# Fitting an antibody to TusA

An arginine on a helix, with a proline and a threonine close by: that was the landmark of our site on TusA, a sulfur carrier protein from Histophilus somni. The binder was an antibody Fv. Every structure here was predicted by computer, and every outcome was calculated at the modelled interface, not measured.

The target: MTDIIVTQTLNTIGLRCPEPIMLLRKKIRHMQEGETLLILADDPATTRDIPSFCQFMDHNLLKSDLENTPFKYWIKKGK

The starting binder: VH: EVQLVQSGAEVKKPGESLKISCKGSGYSFAGNWIAWVRQMPGKGLEWMGMIFPSTSDTRYSPSFQGQVTISADKSITTAYLQWSSLKASDTAMYYCARDRPLRFLPADYWGQGTLVTVSS VL: DIVMTQTPLSSPVTLGQPASISCRSSQSLLNMFEMQMLSWLQQRPGQPPRLLIYKASDRFSGVPDRFSGSGAGTDFTLKISRVEAEDVGVYYCMQSVQDPATFGGGTKVEIK

In silico complex, binder last:
């Protein structure tokens, strides 16, 4: 069990590339630095796109759960 | 320790079916892609396709689409490569490899290979 | 499909001297997040391939620092600063920017 405190949740289940990333970008843009987003997904493209997005935007991908659907990604907004 | 252990060498005749395996251990099998790569004798590497075991999402190179079936059983952490009817031209070494998308690592660990020989 | 072209096909090298391998792709290997999705693999005689370099220039765990990667876009280089006997084998570049992943034709490094 994780004890990560989640500030906001974004559900992208059923959506396919590029929609999950577009929604993630919009959502996190309106968050405050240090807040944590839980994003839910079932598109396997997110397994590559979300880590890449986080590295590019300098956000911290704290944890991922890809063992089962939906995938879960915990993202801490950076600067 | 991450390991990919493949099934043993096979000697087959044209027209026979075959299913070879790749068992992963020491990591989250279901949360990483497994790719299959062919190496014909004396030749380079050819990416055949891959599977994401948690979703069973499967991707094929156009050259191999319809020629093989890639599958996985996450309960026993095993991926499979399967032919319904082998041809002599399927004679090759077959490798499985892990793709770690969360770390941007394609093909970071490889199985030892399965030699498949198809001859009359 | 992205075509990967390696040169040279064979690189005989004196022990302790540098080797340089080129890989050129038919399309940019930069993904939408500006990462260079180019990897280098080594296949020693009789062994499976192993990963050396990913993201064009990052060394994989356990890879000696005599291996370095560079390049961007469509033009990439693997360098071995001082070739050792254990470096004999075939080296492949591989793109993972789009499916299907594709490999270069390989470069054989051998001691002369």
């Amino acid at each position: 069990m994780t004890d990560i405190i989640v500030t906001q949740t974004l559900n992208t289940i059923g959506l396919r590339c590029p929609e999950p990333i577009m929604l993630l970008r919009k959502k996190i843009r309106h968050m405050q630095e240090g807040e944590t987003l839980l994003i839910l997904a079932d598109d396997p493209a997110t397994t590559r796109d979300i880590p890449s997005f986080c590295q590019f935007m300098d956000h911290n991908l704290l944890k991922s759960d890809l063992e089962n659907t939906p995938f879960k990604y915990w993202i801490k907004k950076g600067k | 320790e991450v390991q990919l252990v493949q099934s043993g060498a096979e000697v087959k005749k044209p027209g026979e079916s075959l299913k070879i395996s790749c068992k992963g251990s020491g990591y989250s099998f279901a949360g990483n892609w497994i790719a299959w790569v062919r190496q014909m004798p004396g030749k380079g590497l050819e990416w055949m396709g891959m599977i994401f075991p948690s979703t069973s999402d499967t991707r094929y190179s156009p050259s191999f689409q319809g020629q093989v079936t890639i599958s996985a059983d996450k309960s026993i952490t095993t991926a499979y490569l399967q032919w319904s009817s082998l041809k002599a031209s399927d004679t090759a070494m077959y490798y499985c490899a892990r793709d770690r998308p969360l770390r941007f690592l394609p093909a970071d660990y490889w199985g030892q290979g399965t030699l498949v020989t198809v001859s009359s | 499909d992205i075509v990967m072209t390696q040169t040279p096909l064979s690189s005989p090298v004196t022990l302790g001297q540098p080797a340089s391998i080129s890989c050129r792709s038919s399309q940019s290997l930069l993904n939408m997040f500006e990462m260079q999705m180019l990897s280098w693999l080594q296949q020693r005689p009789g062994q499976p391939p192993r990963l050396l370099i990913y993201k064009a220039s990052d060394r994989f765990s356990g890879v000696p620092d005599r291996f370095s990667g560079s390049g961007a876009g469509t033009d990439f280089t693997l360098k071995i600063s001082r070739v050792e006997a254990e470096d004999v084998g075939v080296y492949y570049c591989m793109q993972s920017v789009q499916d299907p992943a594709t490999f270069g034709g390989g470069t054989k490094v051998e001691i002369k």

Numbering runs sequentially along each chain. We will call binder residues heavy or light; all others belong to the target.

At the start, our arginine, R48, formed salt bridges with heavy D99 and light D99. The heavy loops covered target residues including P44, T47, L66 and F71, while light CDR1 lay against S52, F53 and F56.

## Mutant 1

Introduced together, F to I at heavy position 52, F to M at light 33 and M to N at light 35 were a predicted setback for binding. Heavy F52 had rested on T47, L66 and F71, light F33 on D49, S52, F53 and F56, and light M35 on S52. The mutant could not be placed reliably, perhaps for want of those broad aromatic rings.

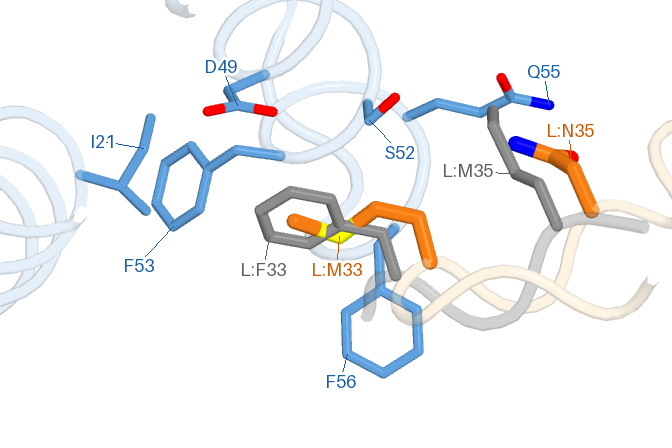
F to M at light 33 and M to N at light 35 near S52, F53 and F56, with old side chains gray, new ones orange and target residues blue. Only one of the repeated predictions is pictured each time, with dashes for its possible hydrogen bonds; the text goes by what most predictions agree on, which may be fewer bonds.

## Mutant 2

The thing to know about G to V at heavy position 31, R to N at heavy 100 and F to L at heavy 104 is that they strengthened the modelled interaction. Valine nestled against L66 and E67, where glycine had only grazed L66, although heavy A30 and heavy K74 lost their contacts. Leucine kept the ring's partners, P51, S52 and Q55, and heavy 100 had no stable contact either way. This became the best design so far.

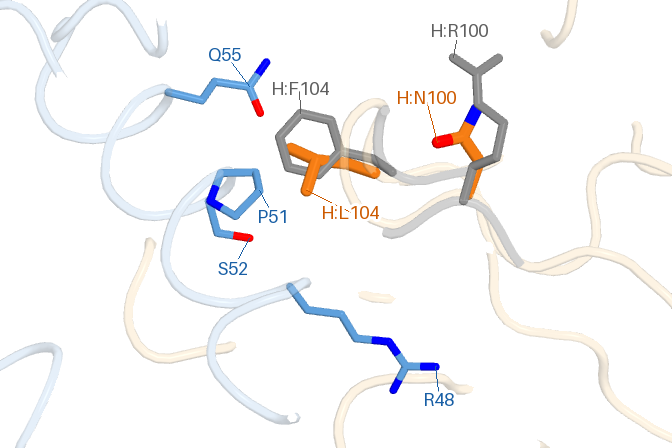
F to L at heavy 104 and R to N at heavy 100, with P51, S52 and Q55.

## Mutant 3

After D to Q at heavy position 57, L to V at heavy 102 and L to H at heavy 104, the binder was predicted to hold on more loosely than the best design so far. Glutamine stayed on P44, and valine traded L66 for P51. Histidine hydrogen-bonded to S52 but gave up P51 and Q55, so the new bond may not have repaid the lost packing.

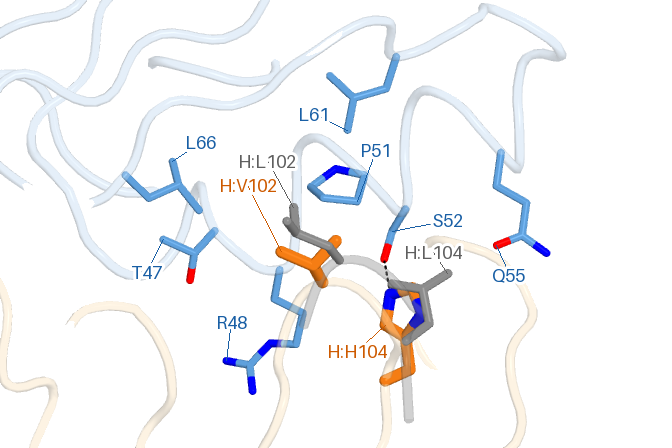
L to H at heavy 104 and L to V at heavy 102, with P51, S52 and L66.

## Mutant 4

In this binder, V to G at heavy position 31, L to F at heavy 104 and L to I at heavy 105 were a large computed setback. Two were reversions at contact positions, while heavy L105 had made no lasting contact. No trustworthy complex emerged, leaving the size of the loss unexplained.

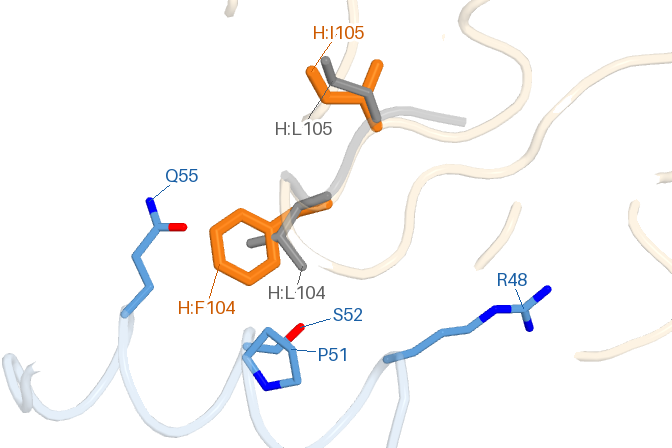
L to F at heavy 104 and L to I at heavy 105, with P51, S52 and Q55.

## Mutant 5

The point about L to G at heavy position 102 is that it probably weakened the predicted interaction. Leucine had leaned on the target's L66, whereas glycine merely brushed T47 and P51. Losing a hydrophobic contact, or loosening the loop, could account for that.

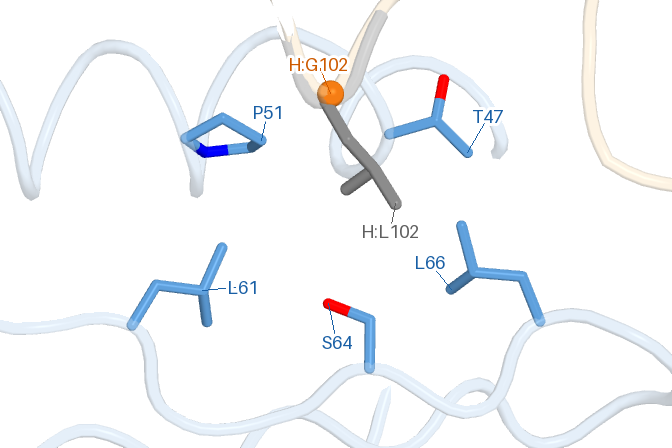
L to G at heavy 102, with T47, P51 and L66.

## Mutant 6

After R to Y at heavy position 59, L to Y at heavy 104 and M to Y at light 35, the modelled grip was far looser. Heavy R59 had skimmed P44, while heavy L104 and light M35 had shared S52 and Q55. Tyrosines may have crowded that helix, but the mutant's placement was too uncertain to tell.

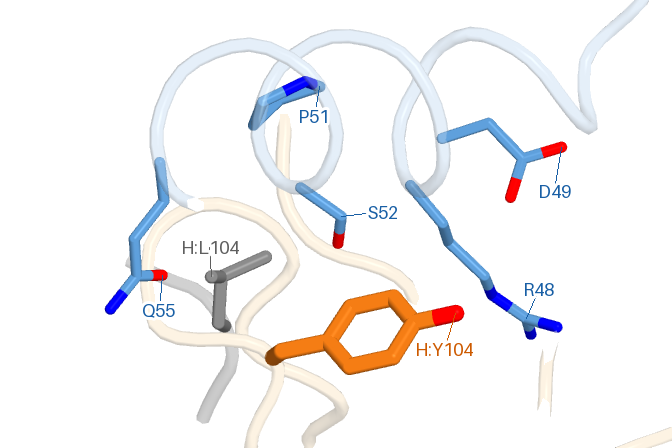
L to Y at heavy 104, with P51, S52 and Q55.

## Mutant 7

Made together, F to L at heavy position 52, P to E at heavy 101 and D to F at light 99 set predicted binding back. The smaller leucine kept F71 but lost T47 and L66, and light 99 lost its salt bridge to R48. New hydrogen bonds, from the glutamate to T47 and the light S96 backbone to R48, apparently fell short of compensating.

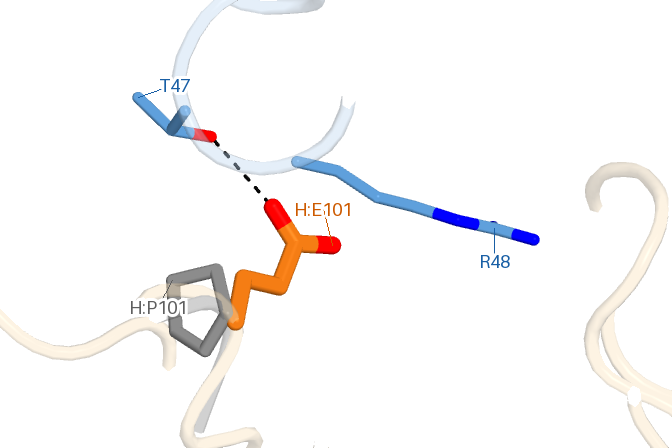
P to E at heavy 101, with T47 and R48.

## Mutant 8

What to know about V to G at heavy position 31 is that it left the computed interaction about the same. Packing on L66 and E67 faded, but heavy A30 regained E67 and heavy K74 its hydrogen bond to N68. So mutant 2 probably owed its gain to heavy 100, heavy 104 or both. The valine stayed.

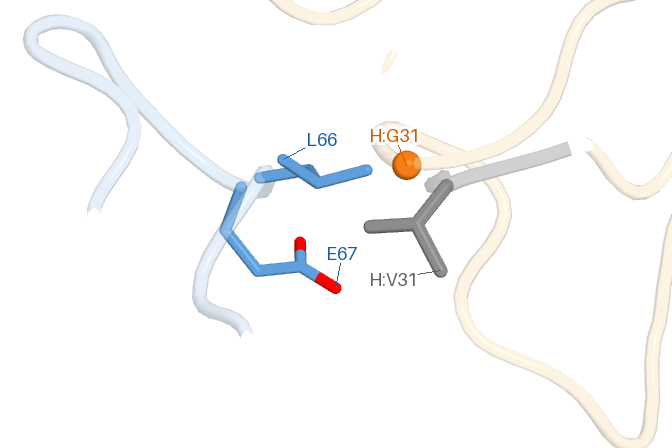
V to G at heavy 31, with L66 and E67.

## Mutant 9

After W to Q at heavy position 33, S to Q at heavy 54 and M to H at light 35, the binder was expected to hold on far more loosely. Heavy W33 had covered P44 and hydrogen-bonded to T47, a double role suited to tryptophan. Heavy S54 had bonded to the L66 backbone, and light M35 had touched S52 and Q55. Without a dependable pose, we could not say which mattered.

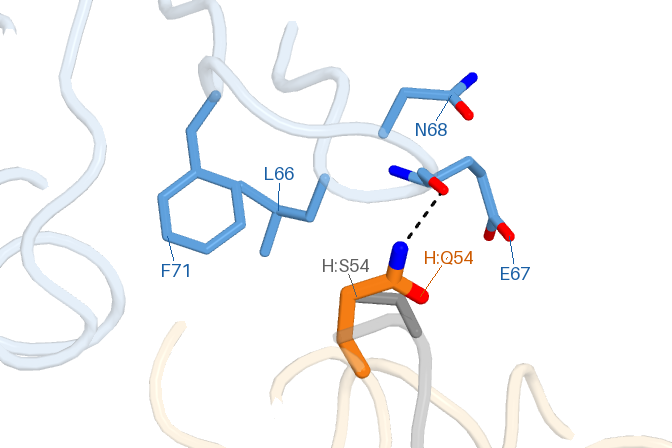
S to Q at heavy 54, with L66, E67 and N68.

## Mutant 10

Introduced as a set, V to Y at heavy position 31, D to L at heavy 57 and E to W at light 34 were a major setback for predicted binding. Valine had met L66 and E67, aspartate P44, and glutamate F56. The added bulk may not have fitted, though no credible pose was available to show it.

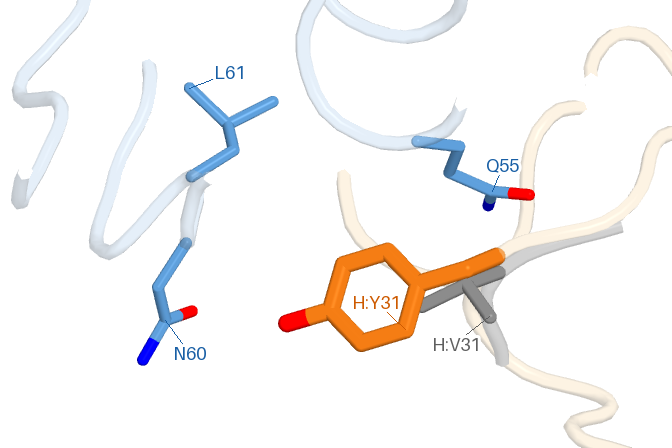
V to Y at heavy 31, with Q55, N60 and L61, the earlier binder overlaid on the mutant's pose.

## Mutant 11

The thing about T to I at heavy position 55, S to D at light 96 and P to Q at light 100 is that they greatly strengthened the modelled interaction. Isoleucine, more hydrophobic than threonine, reached P44 as well as F71. Light 96, previously without a stable contact, gave R48 a salt bridge and a backbone hydrogen bond, and the light V97 backbone joined in. Light 100 remained uninvolved with the target. Surrounding the arginine's positive charge with oxygens plausibly helped, though none of these mutations was tested alone. All three were carried forward.

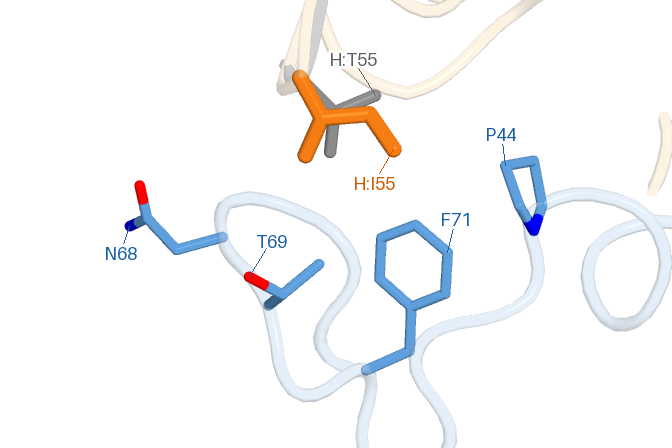
T to I at heavy 55, with P44 and F71.

## Mutant 12

After D to F at heavy position 57, L to A at heavy 104 and M to E at light 37, the predicted hold about matched the best design so far. Phenylalanine kept P44, while alanine surrendered most of leucine's packing. Glutamate gained a salt bridge to R48, but light K55 left Q55 and sat near that like-charged arginine. Gains and losses seemingly cancelled, and nothing was kept.

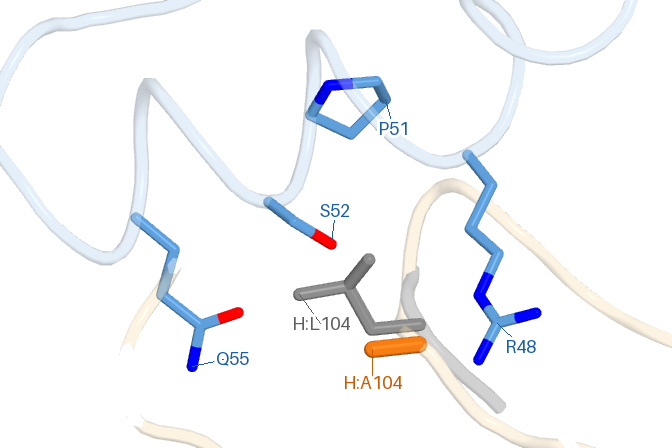
L to A at heavy 104, with P51, S52 and Q55.

## Mutant 13

Put into this binder, M to F at light position 37, K to L at light 55 and Q to E at light 98 were a computed setback. Phenylalanine pressed against R48, which the glutamate hardly reached, and leucine could not keep lysine's hydrogen bond to Q55. Heavy L104 also slipped off P51 and S52, and heavy W33 lost its bond to T47, suggesting a wider disturbance.

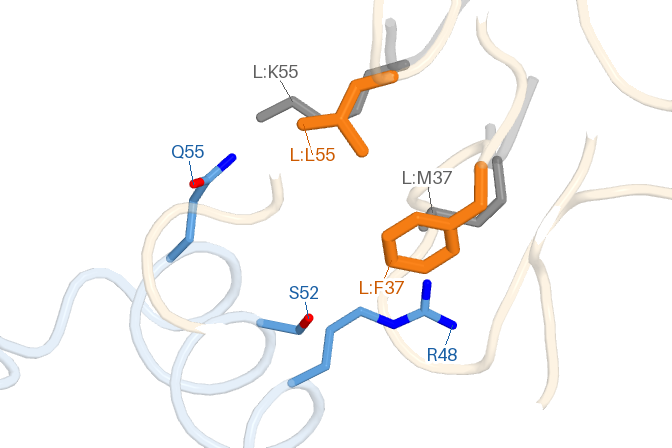
M to F at light 37 and K to L at light 55, with R48, S52 and Q55.

## Mutant 14

The thing to know about P to R at heavy position 101 is that it strengthened the predicted interaction. Proline had lain against T47 and R48; arginine kept only R48 and brought a positive charge close to it. Nearby aspartates may have softened the repulsion, but the contacts did not explain the gain. This became the best design so far.

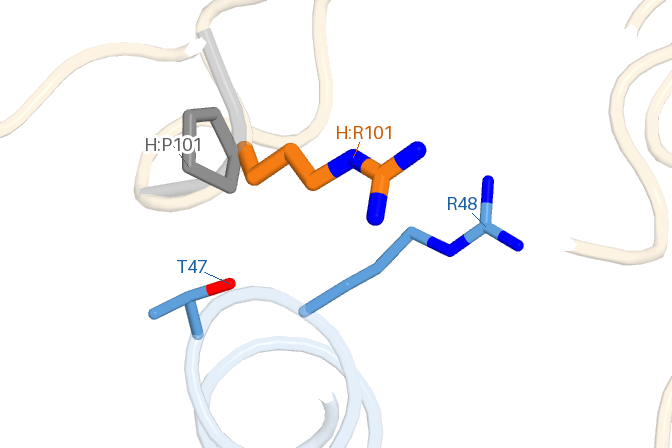
P to R at heavy 101, with T47 and R48.

## Mutant 15

After V to R at heavy position 31, W to Y at heavy 33 and F to E at heavy 52, the modelled hold was far looser. Arginine found the S64 backbone, but tyrosine scarcely reached P44 and T47, and glutamate abandoned T47, L66 and F71. That largely hydrophobic patch was probably a poor home for a charge.

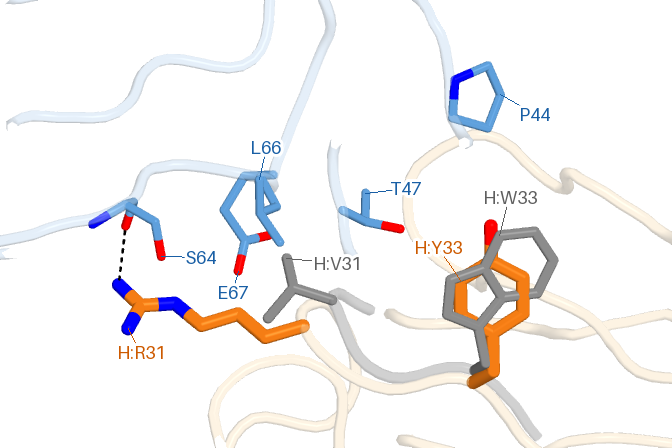
V to R at heavy 31 and W to Y at heavy 33, with P44, T47, S64 and L66.

## Mutant 16

Combined, I to Q at heavy position 55, R to M at heavy 59 and R to D at heavy 101 were a large setback for computed binding. Glutamine kept F71 and added T69, methionine lost a faint touch on P44, and aspartate still lay against R48. Light M37 and light V97 let go of R48, which may have contributed, although charge alone would have argued for the aspartate.

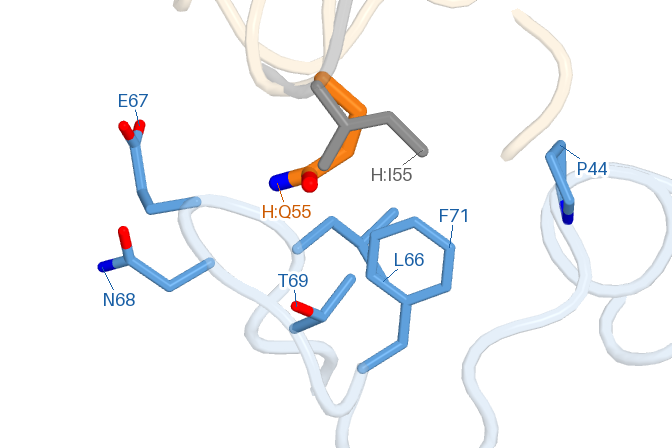
I to Q at heavy 55, with P44, T69 and F71.

## Mutant 17

The point about V to A at heavy position 31, N to R at heavy 100 and R to P at heavy 101 is that they weakened the predicted interaction. Alanine lost E67, heavy 100 still lacked a partner, and proline regained T47 while heavy W33 lost both P44 and T47. Undoing mutant 14 was a likely part of the cost.

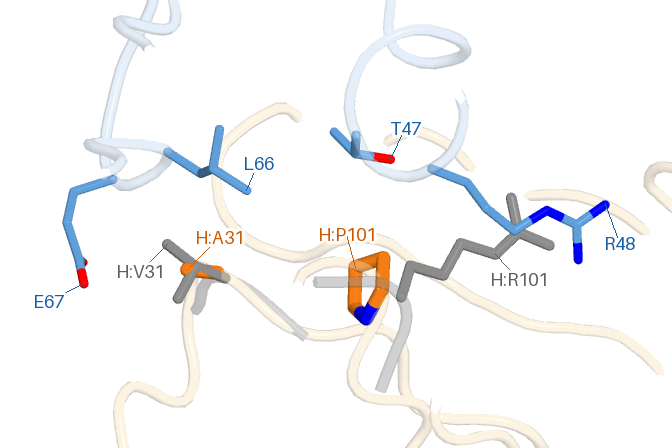
R to P at heavy 101 and V to A at heavy 31, with T47, R48, L66 and E67.

## What TusA asked of a binder

The best design overall was mutant 14, predicted to bind far better than the start, with a confidently modelled interface. It carried heavy V31, I55, N100, R101 and L104, plus light D96 and Q100.

Its sequence: VH: EVQLVQSGAEVKKPGESLKISCKGSGYSFAVNWIAWVRQMPGKGLEWMGMIFPSISDTRYSPSFQGQVTISADKSITTAYLQWSSLKASDTAMYYCARDNRLRLLPADYWGQGTLVTVSS VL: DIVMTQTPLSSPVTLGQPASISCRSSQSLLNMFEMQMLSWLQQRPGQPPRLLIYKASDRFSGVPDRFSGSGAGTDFTLKISRVEAEDVGVYYCMQDVQDQATFGGGTKVEIK

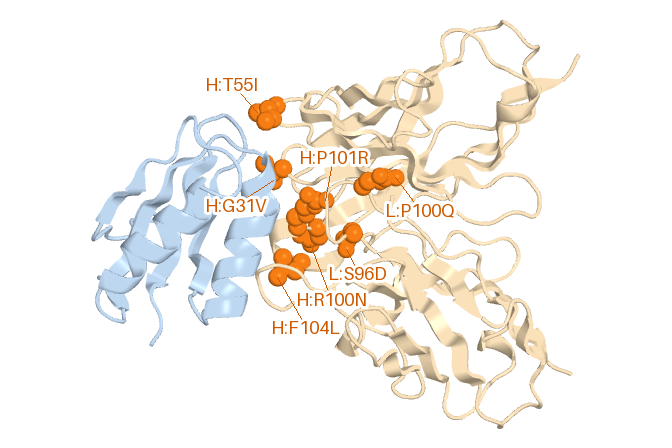
The final complex, target pale blue and binder pale orange, with side chains changed from the start as orange spheres.

So we return to R48. The predictions favored meeting it with an aspartate at light 96 and backbone hydrogen bonds from light 96 and 97. Yet more acid was no general recipe: at heavy 101, arginine beat proline in a direct comparison, and acidic residues appeared there only in losing mutants.

On the patch formed by P44, T47, L66 and F71, the predictions favored aromatic heavy W33 and heavy F52, supported by aliphatic heavy I55 and probably heavy L102, with little heavy S54 bonding to the target's backbone. Heavy 31 accepted either valine or glycine. From P51 to F56, they favored hydrophobic packing by heavy L104, light F33 and light M35, plus a hydrogen bond from light K55 to Q55.

The warnings were less certain, since they came from grouped mutations. Still, the predictions argued against giving up those aromatic rings, replacing the flexible methionine at light 35, or putting a ring back at heavy 104.